# Antibody recognition of an *Aeromicrobium* N-acetyltransferase domain-containing protein

The target is an N-acetyltransferase domain-containing protein from *Aeromicrobium*: MAEIVTDRPADRRFELHVDGVLAGYVDYRVSGSEYALPHTRVLDQFGGRGLGTVLVVGALEQIAEQGGQVLPYCSFVPWVMRDRPDLAALVPEARRAEFGL

The starting antibody Fv, numbered sequentially along each chain: VH: DVQLQESGPSLVKPSQTLSLTCSVTGDSISSTAWSWIRKFPGNRLEYMGYVLNPRDADYNPSLKSRISITRDTSKNQYYLDLNSVTTEDTATYYCANYDLDYWGQGTLVTVSA VL: DIVLTQSPATLSVTPGNSVSLSCRASQSVEPFLHWYQQKSHESPRLLIKFASTRASGIPSRFSGSGSGTDFTLSINSVETEDFGMYFCQQDKSVVDTFGGGTKLEIK

The predicted pose of the binder on its target:
């Protein structure tokens, strides 16, 4: 079993597990349907494998499925979004320039 | 290398607002969230909260009614305001990044009449 | 809030000997448990992240272990510069918390 992104609302983060082992996470603070994303982390032993993108895309797709919006304060998230206009659309239009989108 | 430096008054009177500045060098204040932590006499540490931008901060519930953490990207600084202080707010105040792996040197603030 | 209980409160050791410091969480925090050192008149310094990973620049005599609610910081062959306070910290929950600390002192 491979790469699974799971929402952990009690801990306010999305977690990536690789074969059941925590590989990374995206912290969030949610108000209503708006997710502020202050921090993205891939644990050292999982670095260099493109897992940060897997994590971020997985988290953003789950937020989109809920009809949520995103404030991507962690710079890795906008970096991922620049290649994914469908995910960049999760950022409120009035705020996109603030994140370089 | 990221460096953080606290500044502000060392003495504040009860009922006043404690205001501190953290100056960040070696990284943009916009790159991540930034935290305030304090250490009481007796070596007890308390996480106070963090700021993402002026409109988005998250606070320790124990301080929620009295605390504000803000930032100024043009100065690469962020700030702590703690209202209505009492002598129990006497502590060494530290600024730090979100992951708490870069800390300022700390500044002792005494609340005394 | 997740309470972190550190023991012992004070640990006296002769340089060259090895010690273990305990941190117990009121609920599982694995792997979101970190260890800090704070010497007199200094800011806290990250030693161990995620229970067992040494932070950059930390000597190999420091190691972390544990799972679930029970965590240990081990210092193999204590050196004179190691004396000071040691804190555990968790960031699993919304409100980060610190343990009460263990003072490592010369005996």
């Amino acid at each position: 079993m491979a790469e699974i992104v799971t929402d952990r609302p009690a801990d306010r983060r999305f977690e990536l597990h690789v074969d059941g082992v925590l590989a990374g996470y995206v912290d969030y603070r949610v108000s209503g349907s708006e997710y502020a994303l202050p921090h993205t982390r891939v644990l050292d032993q999982f670095g260099g494998r493109g897992l940060g993108t897997v994590l971020v895309v997985g988290a953003l797709e789950q937020i989109a499925e809920q009809g949520g919006q995103v404030l991507p304060y962690c710079s890795f998230v906008p970096w991922v979004m620049r290649d994914r206009p469908d995910l960049a659309a999760l950022v409120p239009e009035a705020r996109r320039a603030e994140f370089g989108l | 290398d990221v460096q953080l430096q606290e500044s502000g008054p060392s003495l504040v009177k009860p009922s006043q607002t404690l205001s501190l500045t953290c100056s960040v060098t070696g990284d943009s204040i916009s790159s991540t969230a930034w935290s305030w932590i304090r250490k009481f006499p007796g070596n007890r540490l308390e996480y106070m909260g963090y700021v993402l931008n002026p409109r988005d901060a998250d606070y320790n519930p124990s301080l929620k009614s009295r605390i504000s953490i803000t930032r100024d990207t043009s100065k690469n600084q962020y700030y702590l305001d703690l209202n209505s202080v009492t002598t129990e707010d006497t502590a060494t105040y530290y600024c730090a990044n979100y992951d708490l792996d870069y800390w300022g040197q700390g500044t002792l603030v005494t609340v005394s009449a | 809030d997740i309470v972190l209980t550190q023991s012992p409160a004070t640990l006296s050791v002769t340089p060259g000997n090895s010690v273990s410091l305990s941190c117990r969480a009121s609920q599982s925090v694995e792997p979101f448990l970190h260890w800090y050192q704070q010497k007199s008149h200094e800011s806290p310094r990250l030693l161990i992240k995620f229970a067992s990973t040494r932070a950059s620049g930390i000597p190999s005599r420091f190691s972390g272990s544990g799972s679930g609610t029970d965590f240990t910081l081990s210092i193999n062959s204590v050196e004179t510069e190691d004396f000071g306070m040691y804190f555990c910290q968790q960031d699993k929950s919304v409100v980060d918390t610190f343990g009460g600390g263990t003072k490592l002192e010369i005996k």

All structures and binding effects here are predicted by computer rather than measured.

## The heavy-chain H2 and light-chain L3 loops

What heavy-chain L52I with light-chain V94Q does to predicted binding is strengthen it. Ile52 lies against the target's Pro38 and Tyr73, as leucine did. Gln94 keeps valine's contact with the target's Arg12 and adds hydrogen bonds to the backbone of Asp11 and Arg12. These bonds plausibly explain the gain, though neither replacement is tested alone. This mutant becomes the incumbent.

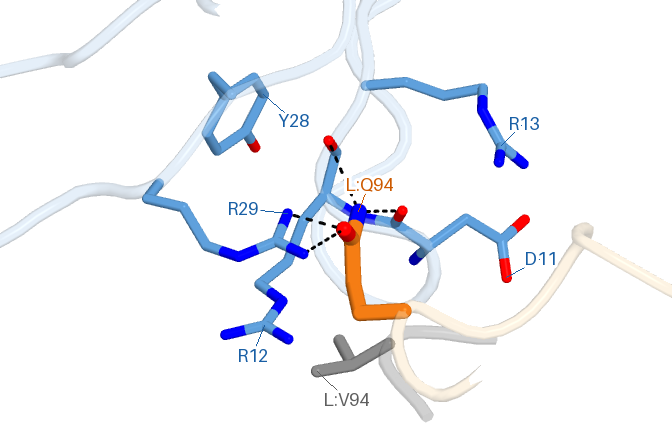
Light-chain V94Q near the target's Asp11 and Arg12, with the old side chain gray, the new one orange and target residues blue. Here and below, any dashes link polar atoms that lie close in one sampled model; the text goes by what most predictions agree on, which may be fewer bonds.

If the binder undergoes heavy-chain Y50D/D58W, its complex is expected to form about as readily. Trp58 still rests on the target's Arg29 but cannot keep aspartate's salt bridge to Arg12, and Asp50 gives up tyrosine's contact with Arg29. Light-chain Gln94 also loses its hydrogen bond to Arg12. The contacts do not explain why these losses are tolerated. The incumbent stays.

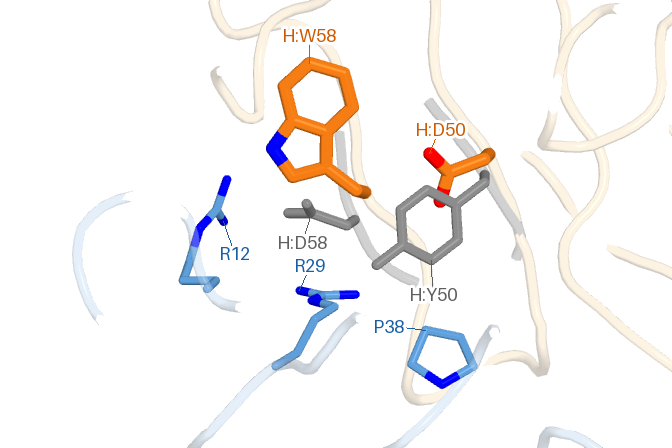
Heavy-chain Y50D/D58W beside the target's Arg12, Arg29 and Pro38.

Heavy-chain D58Y/D99I with light-chain F32W, versus the incumbent: far weaker in prediction. No reliable complex emerges. Heavy-chain Asp99, in H3, normally hydrogen-bonds to the target's His39 and pairs with Arg41, and isoleucine can do neither. Tyr58 removes another negative charge, while tryptophan may crowd the place Phe32 fills against the target's Arg13, Leu22 and Tyr25. Any of these could contribute.

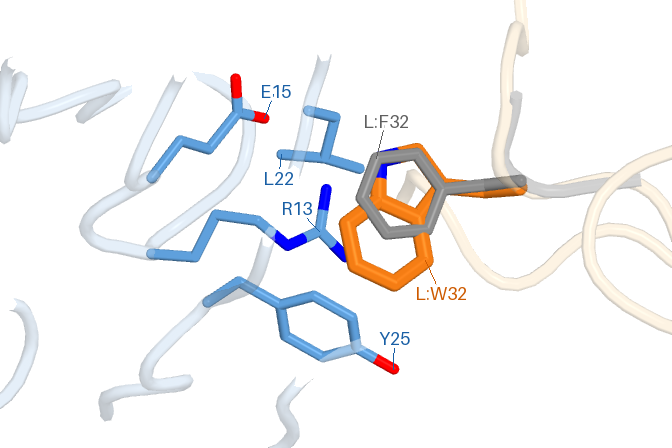
Light-chain F32W among the target's Arg13, Glu15, Leu22 and Tyr25.

It would seem that light-chain K92W/Q94W leaves predicted affinity far lower. The model cannot place this mutant with confidence. In the incumbent, Lys92 forms a salt bridge with the target's Asp11, and Gln94 bonds to the backbone there. Two bulky indole rings probably suit this polar patch poorly.

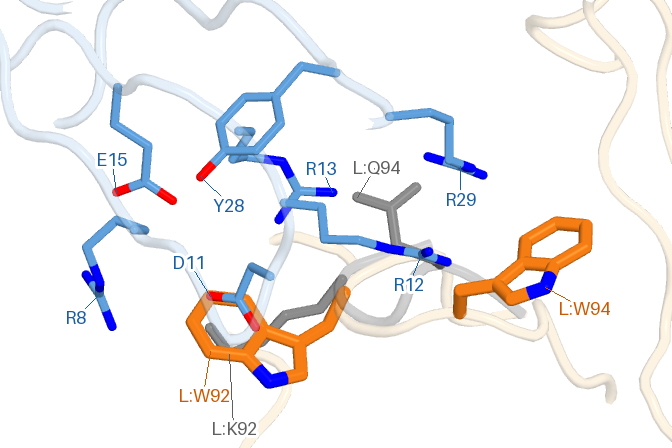
Light-chain K92W/Q94W near the target's Asp11, Arg12 and Arg13.

## The light-chain L2 loop and its neighbors

What light-chain T53Y/K92E does to modelled binding is weaken it greatly. Thr53 only grazes the target's Gln45, whereas Lys92 supplies the countercharge to Asp11. Glutamate would turn that attraction into repulsion, but with no dependable structure, harm from the larger Tyr53 cannot be excluded.

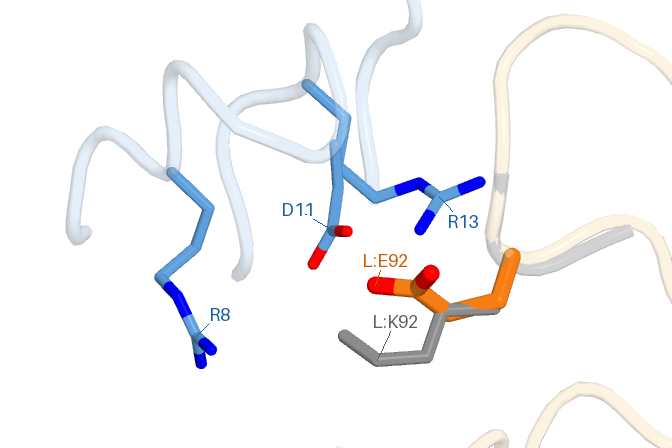
Light-chain K92E beside the target's Arg8, Asp11 and Arg13.

If the binder undergoes light-chain F50R, its complex is predicted to form much less readily. This lone replacement leaves no credible binding arrangement. The Phe50 ring ordinarily sits against the target's Tyr25, Arg41 and Leu43. Arginine presumably fits that largely nonpolar surface badly and brings a positive charge close to Arg41.

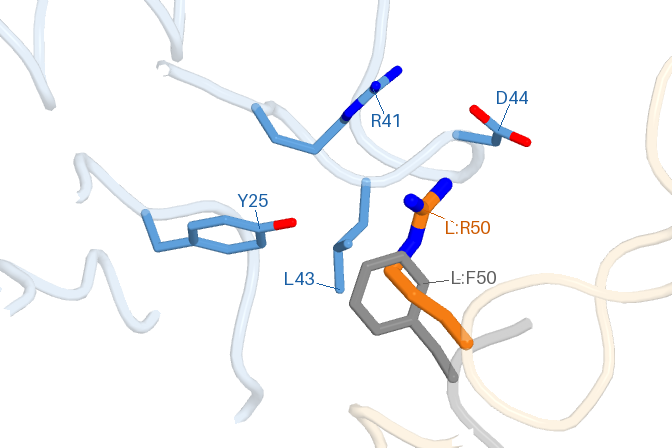
Light-chain F50R with the target's Tyr25, Arg41, Leu43 and Asp44.

Heavy-chain Y98R with light-chain K49G, versus the incumbent: much weaker by computation. The antibody docks differently. Tyr98 had hydrogen-bonded to the target's Asp27 and leaned on His39, but Arg98 ends up near the like-charged Arg12. Gly49, in the framework, loses lysine's salt bridge to the target's Asp44. Either replacement might cause the shift.

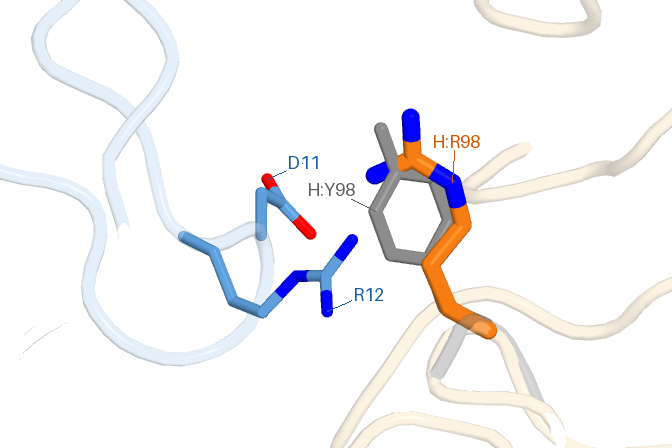
Heavy-chain Y98R near the target's Asp11 and Arg12.

## The heavy-chain contacts with target Tyr73 and His39

It would seem that heavy-chain N53D/D58T leaves computed affinity much lower. The mutant has no trustworthy docked structure. Asp53 puts a charge where neutral asparagine touched the target's Tyr73, and Thr58 forfeits the salt bridge to Arg12. Since the earlier Trp58 mutant tolerated losing that bridge, suspicion leans toward position 53.

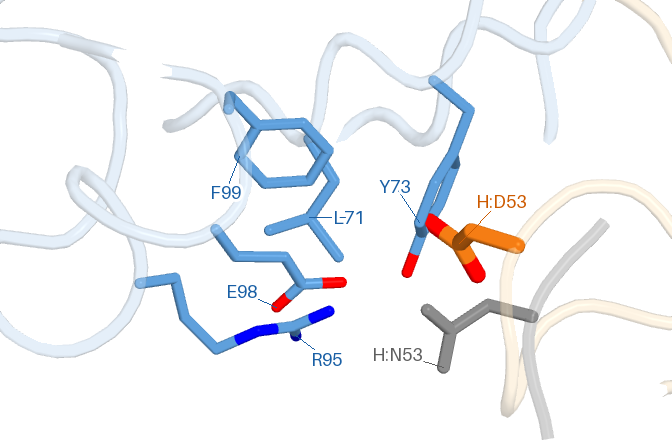
Heavy-chain N53D near the target's Tyr73, Arg95 and Glu98.

What heavy-chain N53Q/D58K does to predicted binding is weaken it sharply. Again the placement is uncertain. Glutamine keeps the amide of Asn53 but may be too long beside the target's Tyr73, while Lys58 would face the positive Arg12 and Arg29. The two effects cannot be separated.

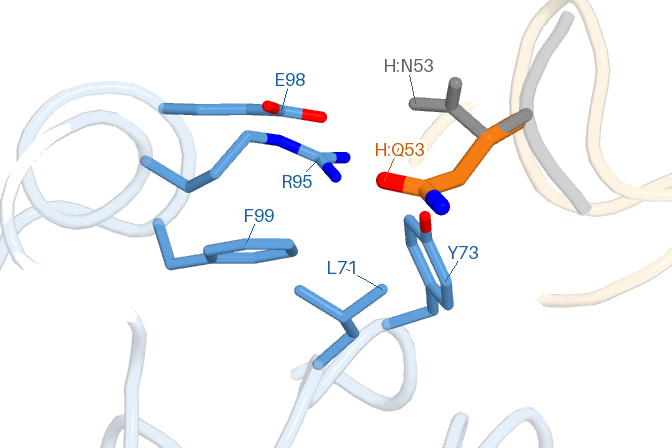
Heavy-chain N53Q near the target's Tyr73, Arg95 and Glu98.

If the binder undergoes heavy-chain Y98A with light-chain F50Y, its complex is expected to form far less readily. No convincing structure results. Alanine is too small to reproduce the contacts of Tyr98 with the target's Asp27 and His39. Tyr50 keeps an aromatic ring, but its hydroxyl may be hard to accommodate among the target's Tyr25, Arg41 and Leu43.

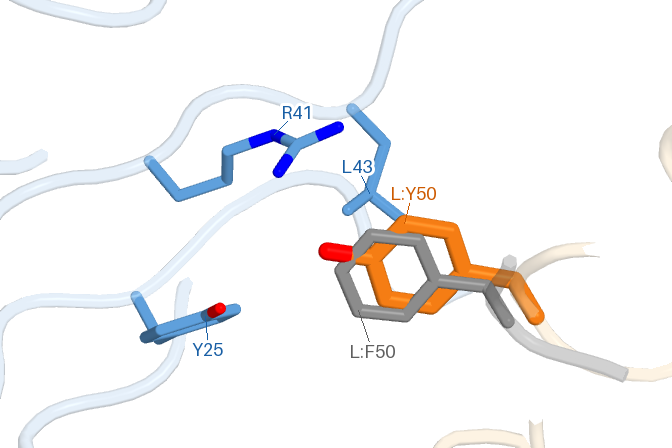
Light-chain F50Y against the target's Tyr25, Arg41 and Leu43.

Heavy-chain Y98T with light-chain Q94E, versus the incumbent: predicted to be far weaker. The model settles on no reliable complex. Threonine probably lacks tyrosine's reach toward the target's Asp27 and His39. Glutamate resembles Gln94 in shape, but its charged side chain cannot donate hydrogen bonds to the target's backbone and may be repelled by Asp11.

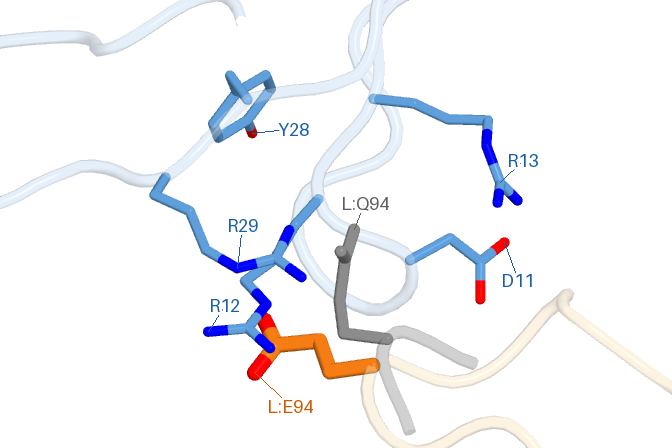
Light-chain Q94E beside the target's Asp11, Arg12 and Arg13.

It would seem that heavy-chain N53R/R55S leaves modelled affinity far lower. Ser55 should relieve the repulsion between Arg55 and the target's Arg95, yet Arg53 introduces a long cation where asparagine met Tyr73, and docking becomes unreliable. All three mutants that replace Asn53 fare badly, which suggests a constrained position, although each carries a second replacement.

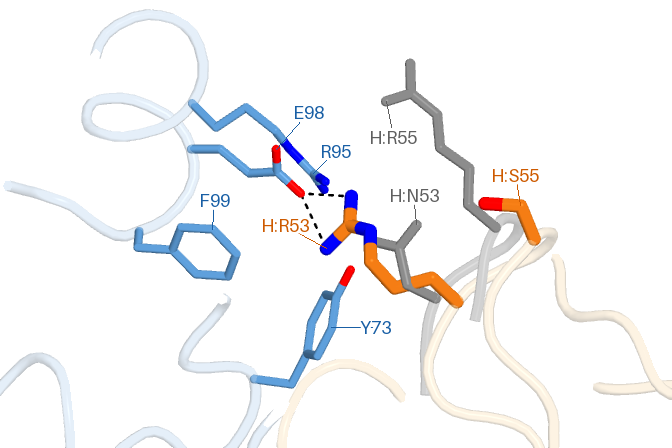
Heavy-chain N53R/R55S near the target's Tyr73, Arg95 and Glu98.

What heavy-chain S31G/D56F does to computed binding is strengthen it. Ser31, in H1, merely brushed the target's Tyr73, Cys74 and Ser75, whereas Gly31 forms a backbone-to-backbone hydrogen bond with Ser75, perhaps because it can approach more closely. Phe56 trades aspartate's hydrogen bond to the target's Tyr73 for broader packing across Arg29, Ala36 and Tyr73, though heavy-chain Asp58 stops lying against Arg29. Both replacements may help, and both pass into the new incumbent.

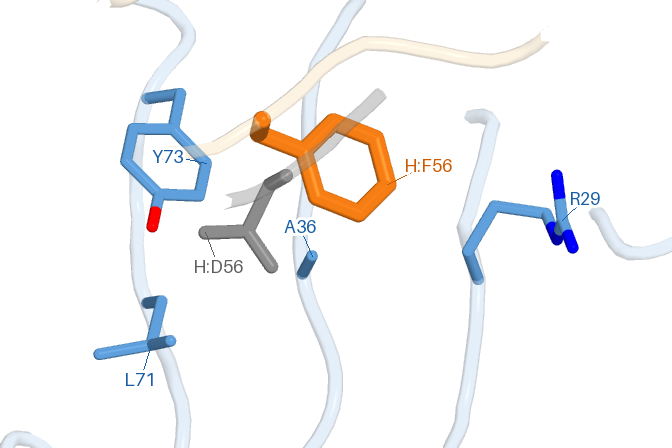
Heavy-chain D56F among the target's Arg29, Ala36, Leu71 and Tyr73.

If the binder undergoes heavy-chain I52T/D58S, its complex is predicted to form about as readily. Thr52 preserves isoleucine's contacts with the target's Pro38 and Tyr73. Asp58, by now paired with the target's Arg29, gives way to a serine that hydrogen-bonds to the same residue. Heavy-chain Pro54 meets the target's Tyr73 as Asn53 loses touch with it. These exchanges appear to balance, and the incumbent is retained.

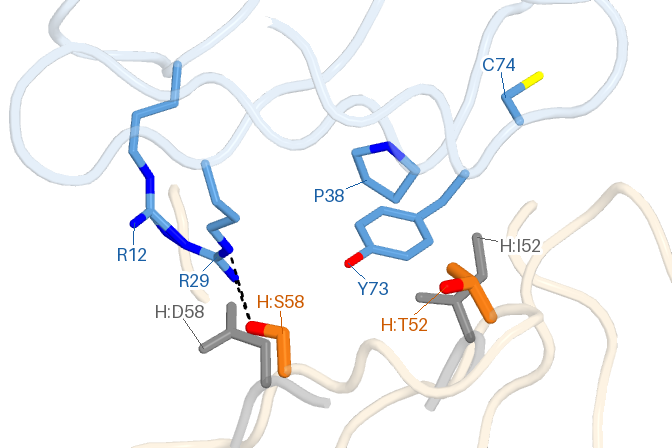
Heavy-chain I52T/D58S with the target's Arg29, Pro38 and Tyr73.

## The charged contacts of the light-chain L3 loop

Light-chain K92R versus the incumbent: stronger in prediction. Arginine keeps lysine's salt bridge to the target's Asp11 and the backbone hydrogen bond to Arg13, and adds a salt bridge to Glu15. Light-chain Phe50 also gains contact with the target's Leu22. The broad guanidinium group engages both carboxylates, which apparently outweighs repulsion from the target's nearby Arg8 and Arg13. This mutant takes over as the incumbent.

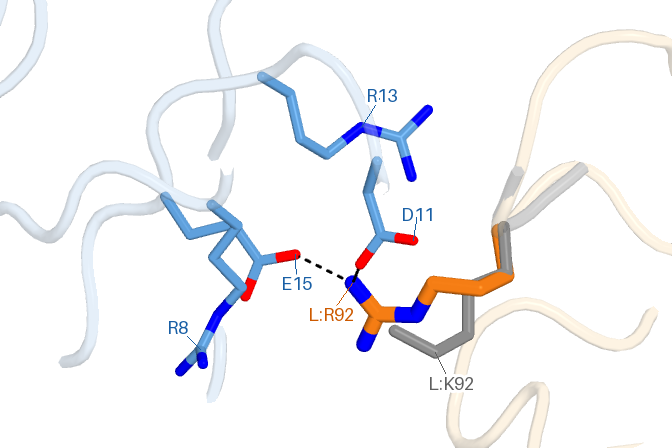
Light-chain K92R among the target's Arg8, Asp11, Arg13 and Glu15.

It would seem that heavy-chain R55D/Y98K with light-chain D91E leaves predicted affinity higher. Glu91, one methylene longer than aspartate, keeps the backbone bond to the target's Arg13 and adds a hydrogen bond to Tyr25 and a salt bridge to Arg41. Asp55 touches the target's Tyr73 and pairs with Arg95, but now faces a like charge in Glu98, the former partner of Arg55. Lys98 still lies on the target's His39 without tyrosine's bond to Asp27, so that bond is dispensable here. All three replacements join the incumbent, their separate contributions unknown.

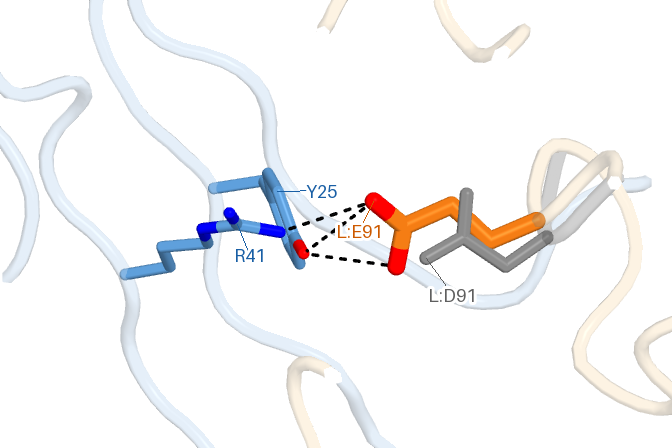
Light-chain D91E with the target's Tyr25 and Arg41.

What heavy-chain D99S with light-chain F50Y/R92F does to modelled binding is weaken it severely. No dependable complex remains. Ser99 cannot form aspartate's salt bridge to the target's Arg41, and Phe92 cannot pair with Asp11 or Glu15. Tyr50 again adds a hydroxyl where phenylalanine packs. The lost charge pairs are a likely cause, and the incumbent stands.

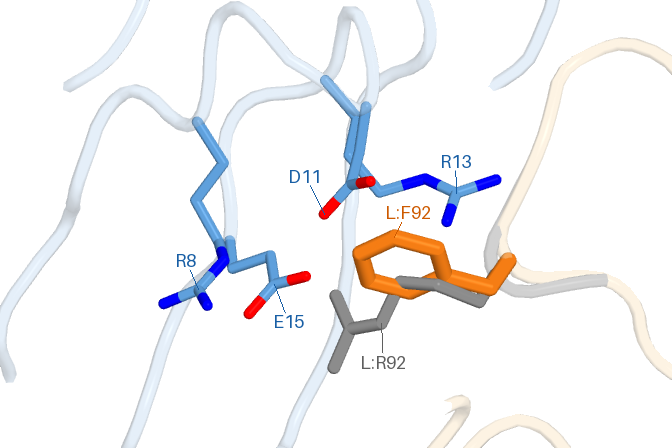
Light-chain R92F near the target's Arg8, Asp11, Arg13 and Glu15.

## The interface as a whole

The best design carries heavy-chain S31G/L52I/R55D/D56F/Y98K and light-chain D91E/K92R/V94Q. Its interface is modelled with confidence, and it is predicted to bind far better than the starting antibody.

Its sequence is: VH: DVQLQESGPSLVKPSQTLSLTCSVTGDSISGTAWSWIRKFPGNRLEYMGYVINPDFADYNPSLKSRISITRDTSKNQYYLDLNSVTTEDTATYYCANKDLDYWGQGTLVTVSA VL: DIVLTQSPATLSVTPGNSVSLSCRASQSVEPFLHWYQQKSHESPRLLIKFASTRASGIPSRFSGSGSGTDFTLSINSVETEDFGMYFCQQERSQVDTFGGGTKLEIK

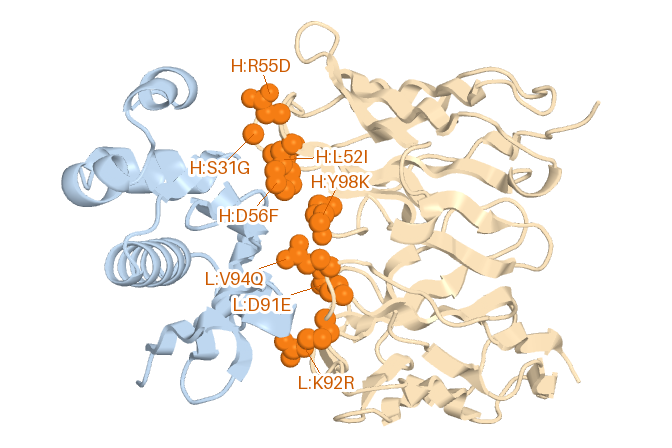
The whole final complex, with the target pale blue, the binder pale orange and side chains that differ from the start as orange spheres.

The predictions favor charges matched to their local partners. The clearest case is arginine at light-chain 92, bridging the target's Asp11 and Glu15. The target's Arg41 takes carboxylates from light-chain Glu91 and heavy-chain Asp99, its Arg95 pairs with heavy-chain Asp55, and its Asp44 with light-chain Lys49. Backbone hydrogen bonds come from a neutral amide at light-chain 94 and a glycine at heavy-chain 31.

The favored packing uses phenylalanines at light-chain 32 and 50 over the target's Leu22 and Tyr25, with heavy-chain Ile52 and Phe56 against Pro38 and Tyr73. Heavy-chain 52 also accepts threonine, and 58 accepts serine or tryptophan, in the combinations tried. Heavy-chain 98 needs no ring, but may need enough length to lie on the target's His39, as tyrosine and lysine do. Length alone is no guarantee, as the arginine mutant shows.

The predictions argue most directly against arginine at light-chain 50. With less certainty, because the replacements come in groups, they also disfavor tyrosine there, aromatic or acidic residues at light-chain 92 and 94, and the loss of heavy-chain Asn53 or Asp99.